# Tuning a nanobody against a Methanocella ACT domain-containing protein

The target was an ACT domain-containing protein from Methanocella, or possibly one domain of it: MARCRARLSIASCDARLISRSISADNLPNVRTRYEDGFVITEVEVDSIGSLLATLDDVLVNVKVANDVLCGLNADEDMRD

The starting binder was a 125-residue nanobody: QVQLQESGGGLVQAGGSLRLSCAASGRTFSLALSGWFRQAPGKEREFVAAITAYGGRTKYVDSVKGRFTISRDNSKNTVYLEMNSLKPEDTAVYYCGADPISLDGDYSEGSYDYWGQGTQVTVSS

In silico complex, binder last:
Amino acid sequence: MARCRARLSIASCDARLISRSISADNLPNVRTRYEDGFVITEVEVDSIGSLLATLDDVLVNVKVANDVLCGLNADEDMRD
Amino acid sequence: QVQLQESGGGLVQAGGSLRLSCAASGRTFSLALSGWFRQAPGKEREFVAAITAYGGRTKYVDSVKGRFTISRDNSKNTVYLEMNSLKPEDTAVYYCGADPISLDGDYSEGSYDYWGQGTQVTVSS
């Protein structure tokens, strides 16, 4: 039985698309869904080390996706 | 980029109440984690309270439990700190912090990328 759980709530300008992107790559111990404007990612693993490594991987993927999707839009908006 | 602006600070007598507000603005998405910290002169910044946008979970430092209430207005992207039964030791500059990511159970100072400039709260005896 898994002993370590974590839940991330992630706000983004396009949380629905980010959720779908991350869900396509989820490992068996990671679940991602879209709810109420947030990406909700839940991780369940047997050790703290695995938990932190898995969370780090998720956050990197979210950051990359968010930077592409929201950074370009934010730059365009700020040019006005 | 998100800009946070605190308001509602001031001078109040012990036993009194204040309501602090933290308004988020900018051309970014809503925030998942919001919190309040305070810093008295010569001391380190101290966690006061936090609230999550998803699930509405709250956490308070023990010294303010039962006296302070953090809340959120999702429609205005604004976070509030209702402070009741104020004591002289509550005197500090209060800062709001926020982040697009919330990890349940981790509301420490390192969890916030965005910070306001602070609002002074002074409680006289």
């Amino acid at each position: 039985m898994a002993r370590c759980r974590a839940r991330l709530s992630i706000a983004s300008c396009d949380a629905r698309l980010i959720s779908r992107s991350i869900s396509a790559d989820n490992l068996p111990n990671v679940r991602t869904r879209y709810e109420d404007g947030f990406v909700i990612t839940e991780v369940e693993v047997d050790s703290i080390g695995s938990l932190l490594a898995t969370l780090d991987d998720v956050l990197v993927n979210v950051k990359v996706a968010n930077d592409v999707l929201c950074g370009l839009n934010a730059d365009e908006d700020m040019r006005d | 980029q998100v800009q946070l602006q605190e308001s509602g600070g001031g001078l109040v007598q012990a036993g009194g109440s204040l309501r602090l507000s933290c308004a988020a603005s900018g051309r970014t998405f809503s925030l998942a984690l919001s919190g309040w910290f305070r810093q008295a002169p010569g001391k380190e910044r101290e966690f006061v309270a936090a609230i999550t946008a998803y699930g509405g979970r709250t956490k308070y430092v023990d010294s303010v439990k039962g006296r302070f209430t953090i809340s959120r207005d999702n429609s205005k992207n604004t976070v509030y700190l209702e402070m009741n039964s104020l004591k002289p030791e509550d005197t500090a500059v209060y800062y709001c912090g926020a982040d697009p990511i919330s990890l349940d159970g981790d509301y420490s100072e390192g969890s916030y990328d965005y910070w306001g400039q602070g609002t002074q709260v002074t409680v006289s005896s």

The site combined two surfaces of the target: strands carrying R7 to S12, R33, E35, F38 and I40, and a helical face running from L59 to G71. Numbering is sequential along each chain and follows no antibody scheme.

The binder's CDR3 loop lay alongside a strand, with P100, S102 and D104 making backbone hydrogen bonds to target A11, S9 and R7, respectively. Between them, binder I101 and L103 met hydrophobic side chains. In CDR2, Y54 rested on target E35, F38 and I40, while F29 in CDR1 sat against target S12, C13 and C70.

All structures and effects described here were computed, not measured by experiment. Each mutant was built from the best design so far and compared with it.

## 1. L31I + Y54R + S102A

Following L31I + Y54R + S102A, the nanobody was predicted to bind far less tightly, and no reliable pose emerged. Binder Y54 had hydrogen-bonded to target R33 and E35. Arginine could suit E35 but might be repelled by R33, although the accompanying substitutions left the cause uncertain.

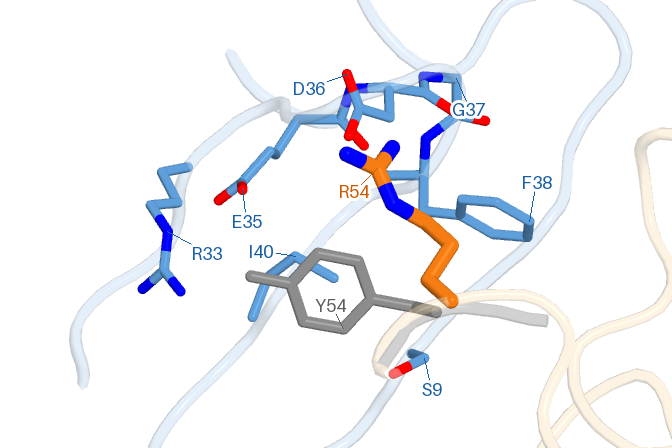
Y54R overlaid on the earlier pose near target R33, E35 and F38, with the old side chain gray, the new one orange and target residues blue. In every panel, a dashed line is a polar contact in that particular model; the text follows the consensus of the predictions, so the two can differ.

## 2. Y54R + S102A + D106Y

Let's talk about Y54R + S102A + D106Y. It hurt predicted binding badly and left the pose unresolved. Binder D106 had no steady contact, and S102 bonded through backbone atoms that alanine also has. That made losing the ring at 54 the likeliest explanation.

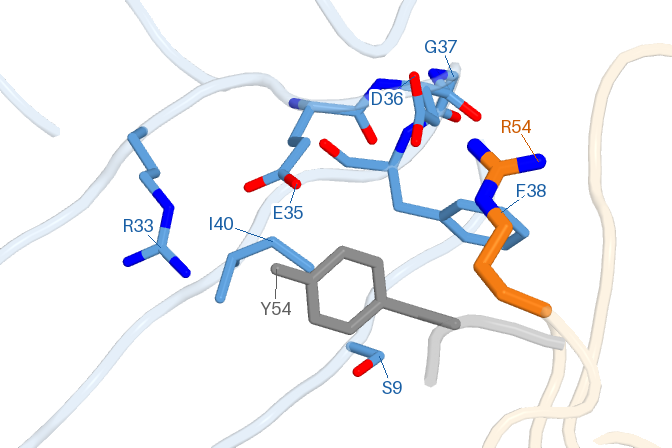
Y54R placed on the earlier pose beside target R33, E35, F38 and I40.

## 3. T52I + P100S + L103I + D113E

With T52I + P100S + L103I + D113E in place, predicted binding fell. The binder adopted a different pose: I52 met target F38, I103 met L59 instead of L8, and S100 and E113 both engaged K63. Position 100 lost its backbone bond to target A11, so the new contacts may have come at the cost of strand pairing.

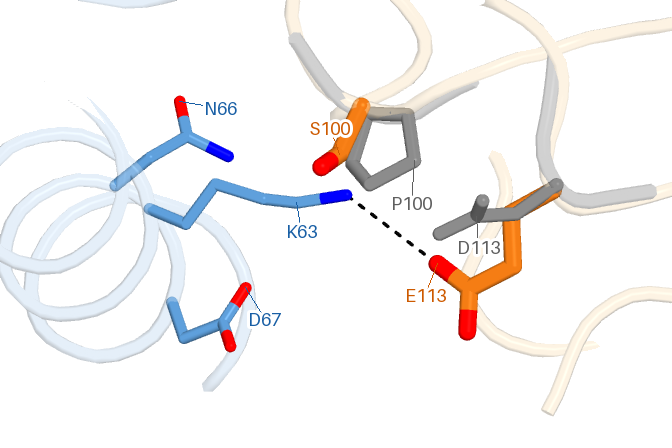
P100S and D113E near target K63, N66 and D67, with the old binder laid onto the new pose.

## 4. A32W

Following A32W, the binder was expected to hold the target much more weakly, with no dependable pose. Its alanine had nestled against target S9 and F38. Tryptophan was probably too large for that space.

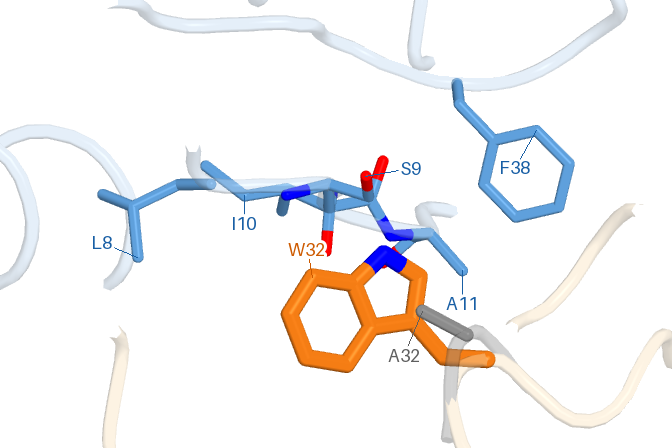
A32W overlaid on the earlier pose near target S9, A11 and F38.

## 5. L31R + Y54M + R57Y

Consider L31R + Y54M + R57Y. It sharply reduced modelled binding, and the binder could not be placed reliably. R57Y removed a positive charge near target R7, which should ease repulsion. However, methionine could not reproduce binder Y54's hydrogen bonds, and L31R introduced a charge near hydrophobic target A11 and F38.

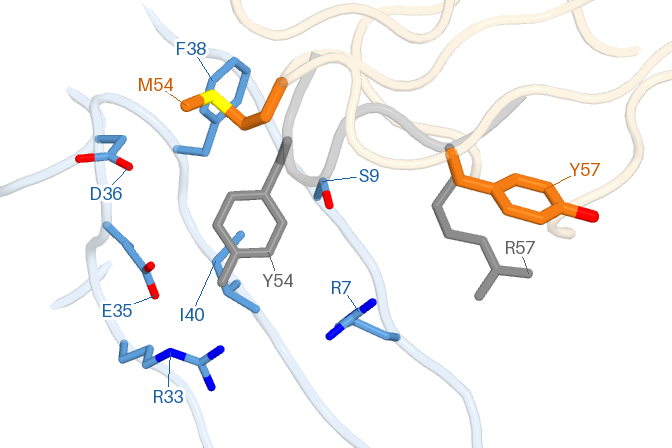
Y54M and R57Y on the earlier pose beside target R7, R33, E35 and F38.

## 6. R27T + F29T + S30N + D104S

With R27T + F29T + S30N + D104S in place, computed binding fell steeply and no clear pose remained. The binder gave up both F29's ring against target S12, C13 and C70 and D104's salt bridge to target R7. Either loss could have mattered.

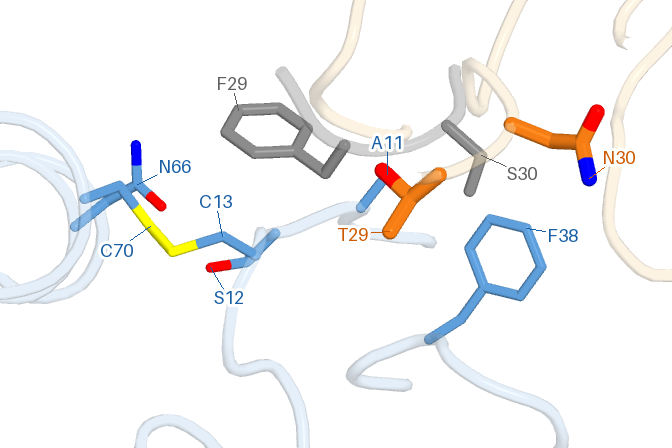
F29T and S30N on the earlier pose near target A11, S12, C13 and C70.

## 7. Y54H + S102L + L103Y

Following Y54H + S102L + L103Y, predicted binding was far weaker and the pose uncertain. Histidine has less reach than the binder tyrosine that had bonded to target R33 and E35. The bulkier CDR3 residues may also have crowded target L8 and S9.

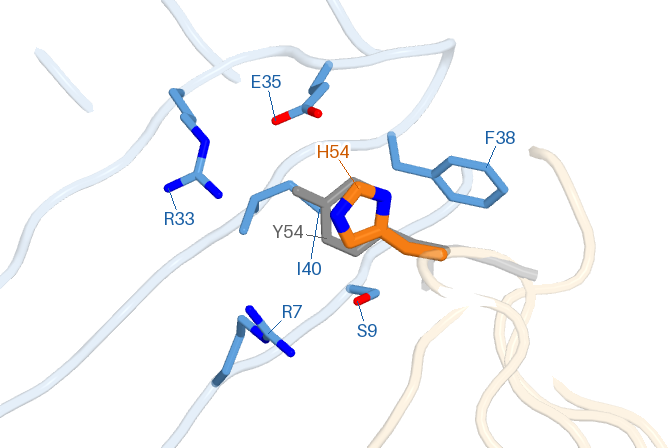
Y54H overlaid on the earlier pose beside target R33, E35, F38 and I40.

## 8. Y54A + P100L + L103N

Take Y54A + P100L + L103N. It did severe harm to predicted binding and yielded no trustworthy pose. Alanine removed the ring that had covered target F38 and I40, and asparagine offered a polar partner to target L8. Losing proline may also have loosened CDR3.

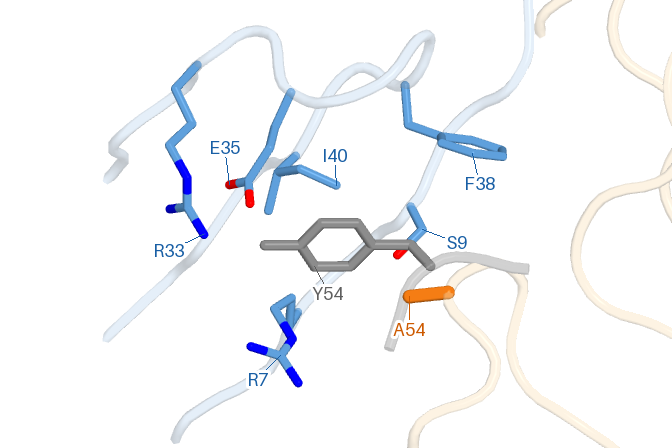
Y54A on the earlier pose near target E35, F38 and I40.

## 9. L31S + S102D + L103M

With L31S + S102D + L103M in place, modelled binding dropped sharply, leaving no convincing pose. Binder S102 had paired with target S9, and L103 had leaned on L8. Aspartate tends to disfavor strand conformations and methionine is flexible, so this stretch may have become less stable.

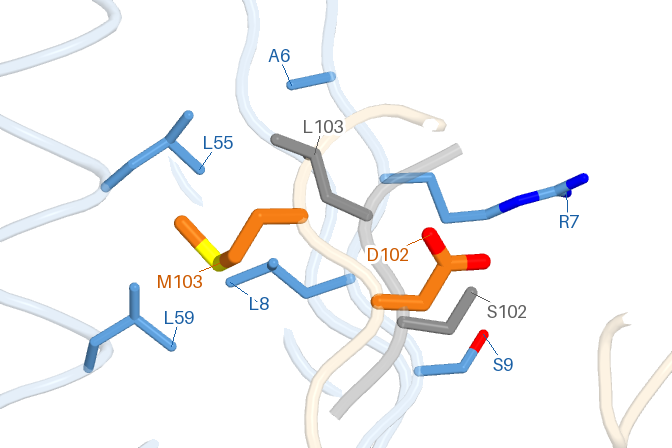
L103M and S102D on the earlier pose beside target R7, L8, S9 and L59.

## 10. A32G

Following A32G, the nanobody was predicted to bind far less tightly, without a settled pose. Glycine removed the methyl group touching target S9 and F38 and added backbone freedom. Together with A32W, this suggested a snug fit for alanine.

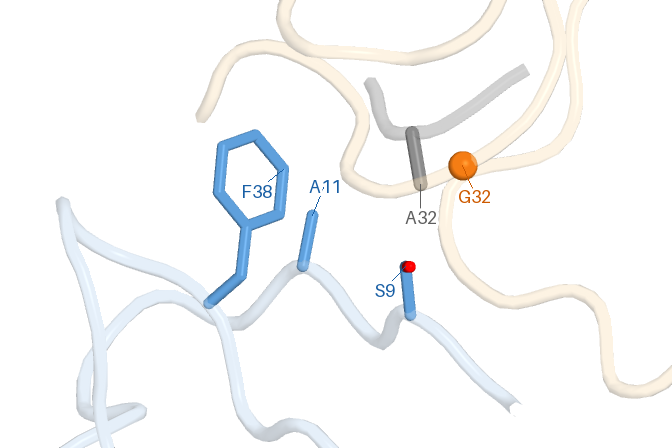
A32G overlaid on the earlier pose near target S9, A11 and F38.

## 11. F29Y + Y54R + P100D

Let's turn to F29Y + Y54R + P100D. It greatly weakened computed binding, and the binder's placement became unclear. Position 29 stayed aromatic, and aspartate could in principle retain the backbone bond to target A11. Suspicion again fell on Y54R, though it was not isolated.

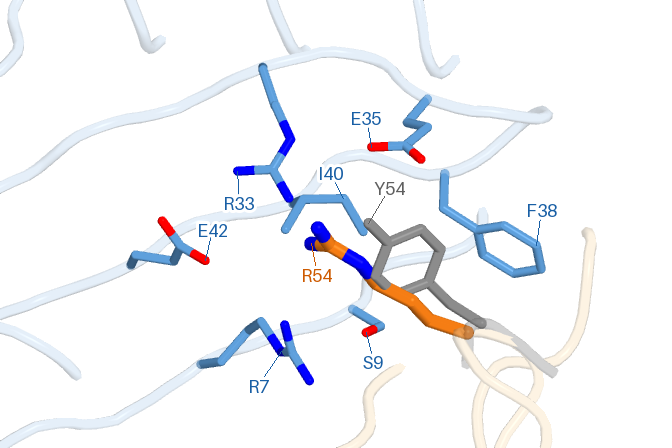
Y54R on the earlier pose among target R7, R33, E35 and E42.

## 12. R27Y + S30W + Y54W

With R27Y + S30W + Y54W in place, predicted binding plunged and no credible pose appeared. Binder S30 had only grazed target A11 and F38, where tryptophan may not have fitted. Y54W kept an aromatic surface but lacked tyrosine's hydroxyl for target R33 and E35.

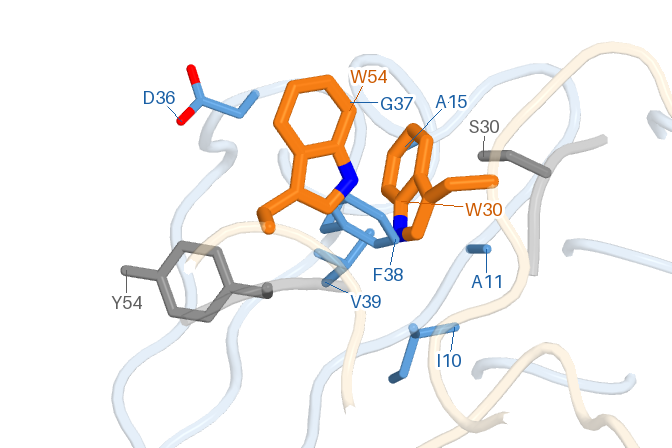
Y54W and S30W on the earlier pose near target A11, D36 and F38.

## 13. L103T

Following L103T, expected binding was much weaker, with no well-defined pose. The binder's leucine had rested against target L8. Smaller and more polar, threonine probably covered that hydrophobic surface poorly.

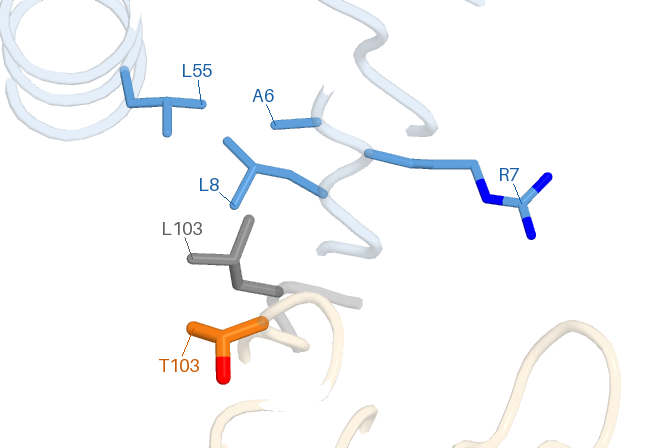
L103T overlaid on the earlier pose beside target R7, L8 and L55.

## 14. L103I

Let's talk about L103I. It helped predicted binding, and this mutant replaced the starting nanobody as the best design so far. Isoleucine kept the contact with target L8, while binder D113 gained a salt bridge to target K63.

Both isoleucine and threonine branch near the backbone, which favors strands, but isoleucine also preserves leucine's hydrophobic bulk. That combination plausibly explained the gain. Mutant 3 had included the same substitution, showing how companions can hide a useful change.

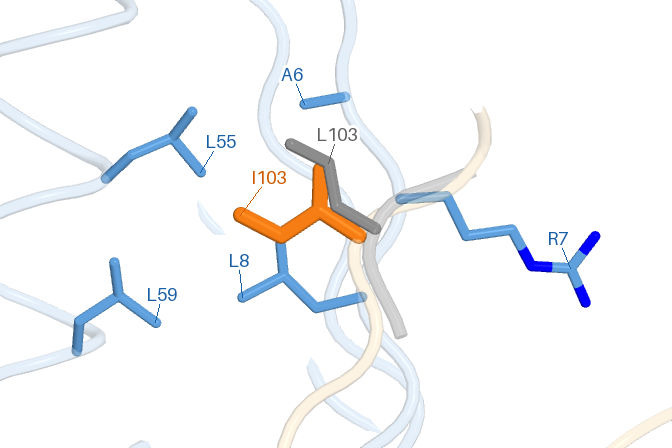
L103I beside target L8, L55 and L59.

## 15. F29Y + A53G + D99N + S102A

With F29Y + A53G + D99N + S102A in place, predicted binding rose, and all four were carried forward. In the L103I design, binder F29 had only brushed target C70, whereas Y29 lay against A11, S12, C13 and C70. Binder A32 also regained contact with target S9.

Elsewhere in the binder, G53 eased away from target F38, A102 kept the backbone bond to S9, and position 99 still had no steady partner. The tyrosine's fuller packing was a plausible contributor, but no substitution could be credited alone.

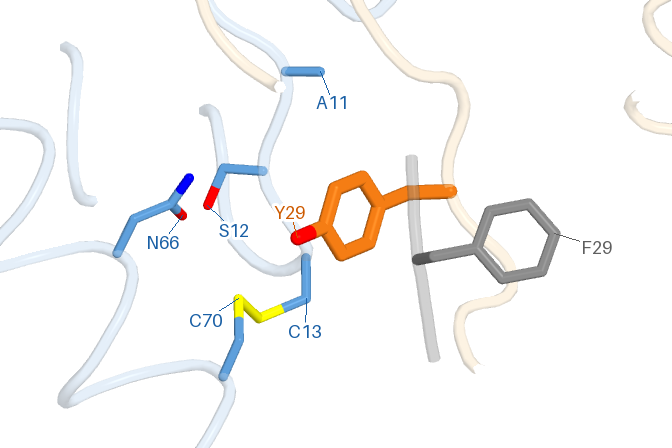
F29Y near target A11, S12, C13 and C70, with the old binder laid onto the new pose.

## 16. Y29R + S30R + Y54T

Following Y29R + S30R + Y54T, the binder was predicted to hold on far less tightly. Its pose shifted, leaving R29 just skimming target E76 and T54 grazing G37 and F38, without the hydrogen bond to E35. Binder R30 reached target C13, but I103 lost L8. The two tyrosines may have helped keep CDR3 aligned.

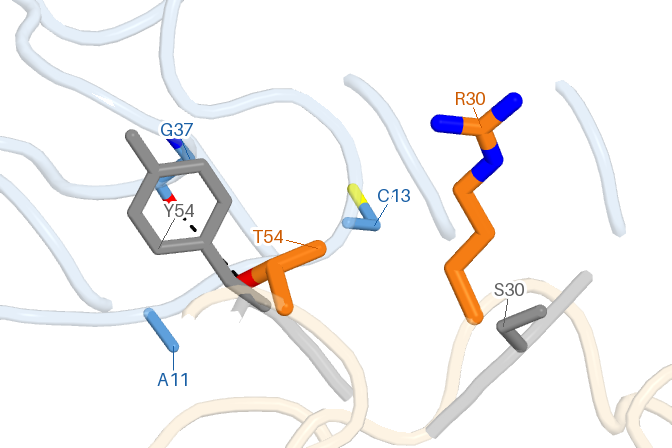
Y54T and S30R near target A11, C13 and G37, with the old binder laid onto the new pose.

## 17. Y29M + S30P + Y54T + I103V

Consider Y29M + S30P + Y54T + I103V. It hurt modelled binding badly. Binder M29 retained target A11 and S12 but lost C13 and C70, and T54 lost target I40 and the hydrogen bond to E35. Binder V103 still touched target L8 and P30 met F38, but these contacts apparently could not replace the rings.

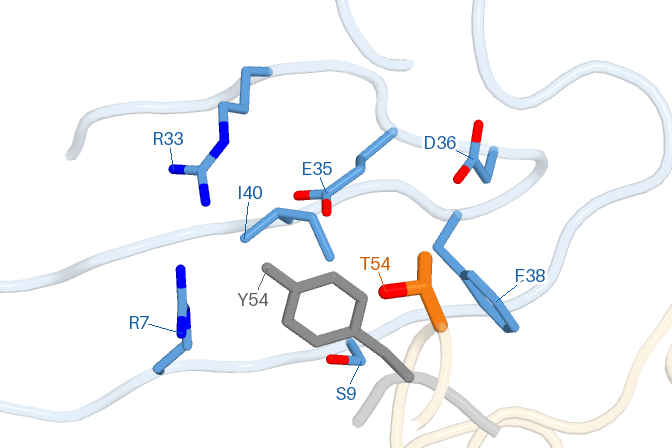
Y54T beside target E35, D36, F38 and I40.

## 18. R57T + P100D + I101V

With R57T + P100D + I101V in place, computed binding rose, and all three were kept. R57T removed the like charge near target R7. Binder D100 preserved the backbone bond to target A11 and added a hydrogen bond and packing with N66. V101 held on to target I10, L59 and V62, trading K63 for L8.

Binder Y29 also gained a hydrogen bond to target N66, and Y54 picked up target S9 as A32 lost it. Reduced repulsion, new polar bonds and rearranged packing could each have contributed.

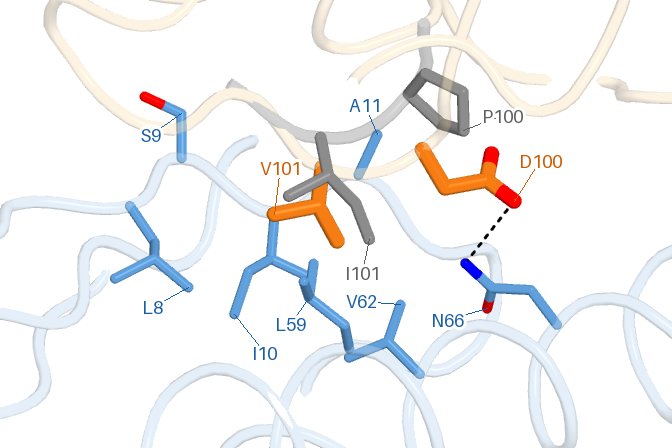
I101V and P100D among target L8, I10, A11, L59, V62 and N66.

## The best design and what this target wants

Mutant 18 was the best overall, carrying F29Y + A53G + R57T + D99N + P100D + I101V + S102A + L103I. It was predicted to bind far better than the starting nanobody, with moderate confidence in the modelled interface.

Its sequence was: QVQLQESGGGLVQAGGSLRLSCAASGRTYSLALSGWFRQAPGKEREFVAAITGYGGTTKYVDSVKGRFTISRDNSKNTVYLEMNSLKPEDTAVYYCGANDVAIDGDYSEGSYDYWGQGTQVTVSS

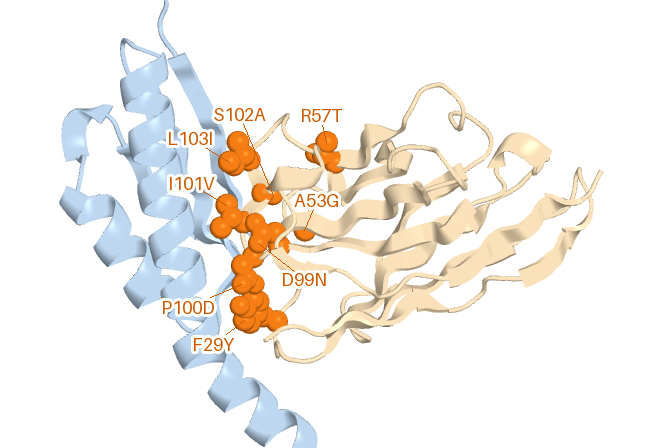
The final complex, with the target pale blue, the binder pale orange and side chains that differ from the start shown as orange spheres.

The predictions favor a CDR3 that pairs with the target's strand through the backbones of binder positions 100, 102 and 104. Between these, V101 and I103 offer branched hydrophobic side chains to the patch formed by target L8, I10, L59 and V62. Isoleucine at 103 was the only improvement shown in isolation.

They also favor tyrosines at binder positions 29 and 54, which combine broad packing with hydrogen bonds to target N66 and E35, and alanine at 32 against target F38. Complementary polar groups completed the final model: binder D104 paired with target R7, D113 with K63, D100 with N66, and R27 and Y114 with D67.

The clearest things to avoid are glycine or tryptophan at binder position 32 and threonine at 103, each of which sharply weakened predicted binding alone. On less direct evidence, since these positions only changed alongside others, the predictions favor keeping Y54, keeping a ring at 29 and avoiding a positive charge at 57 beside target R7.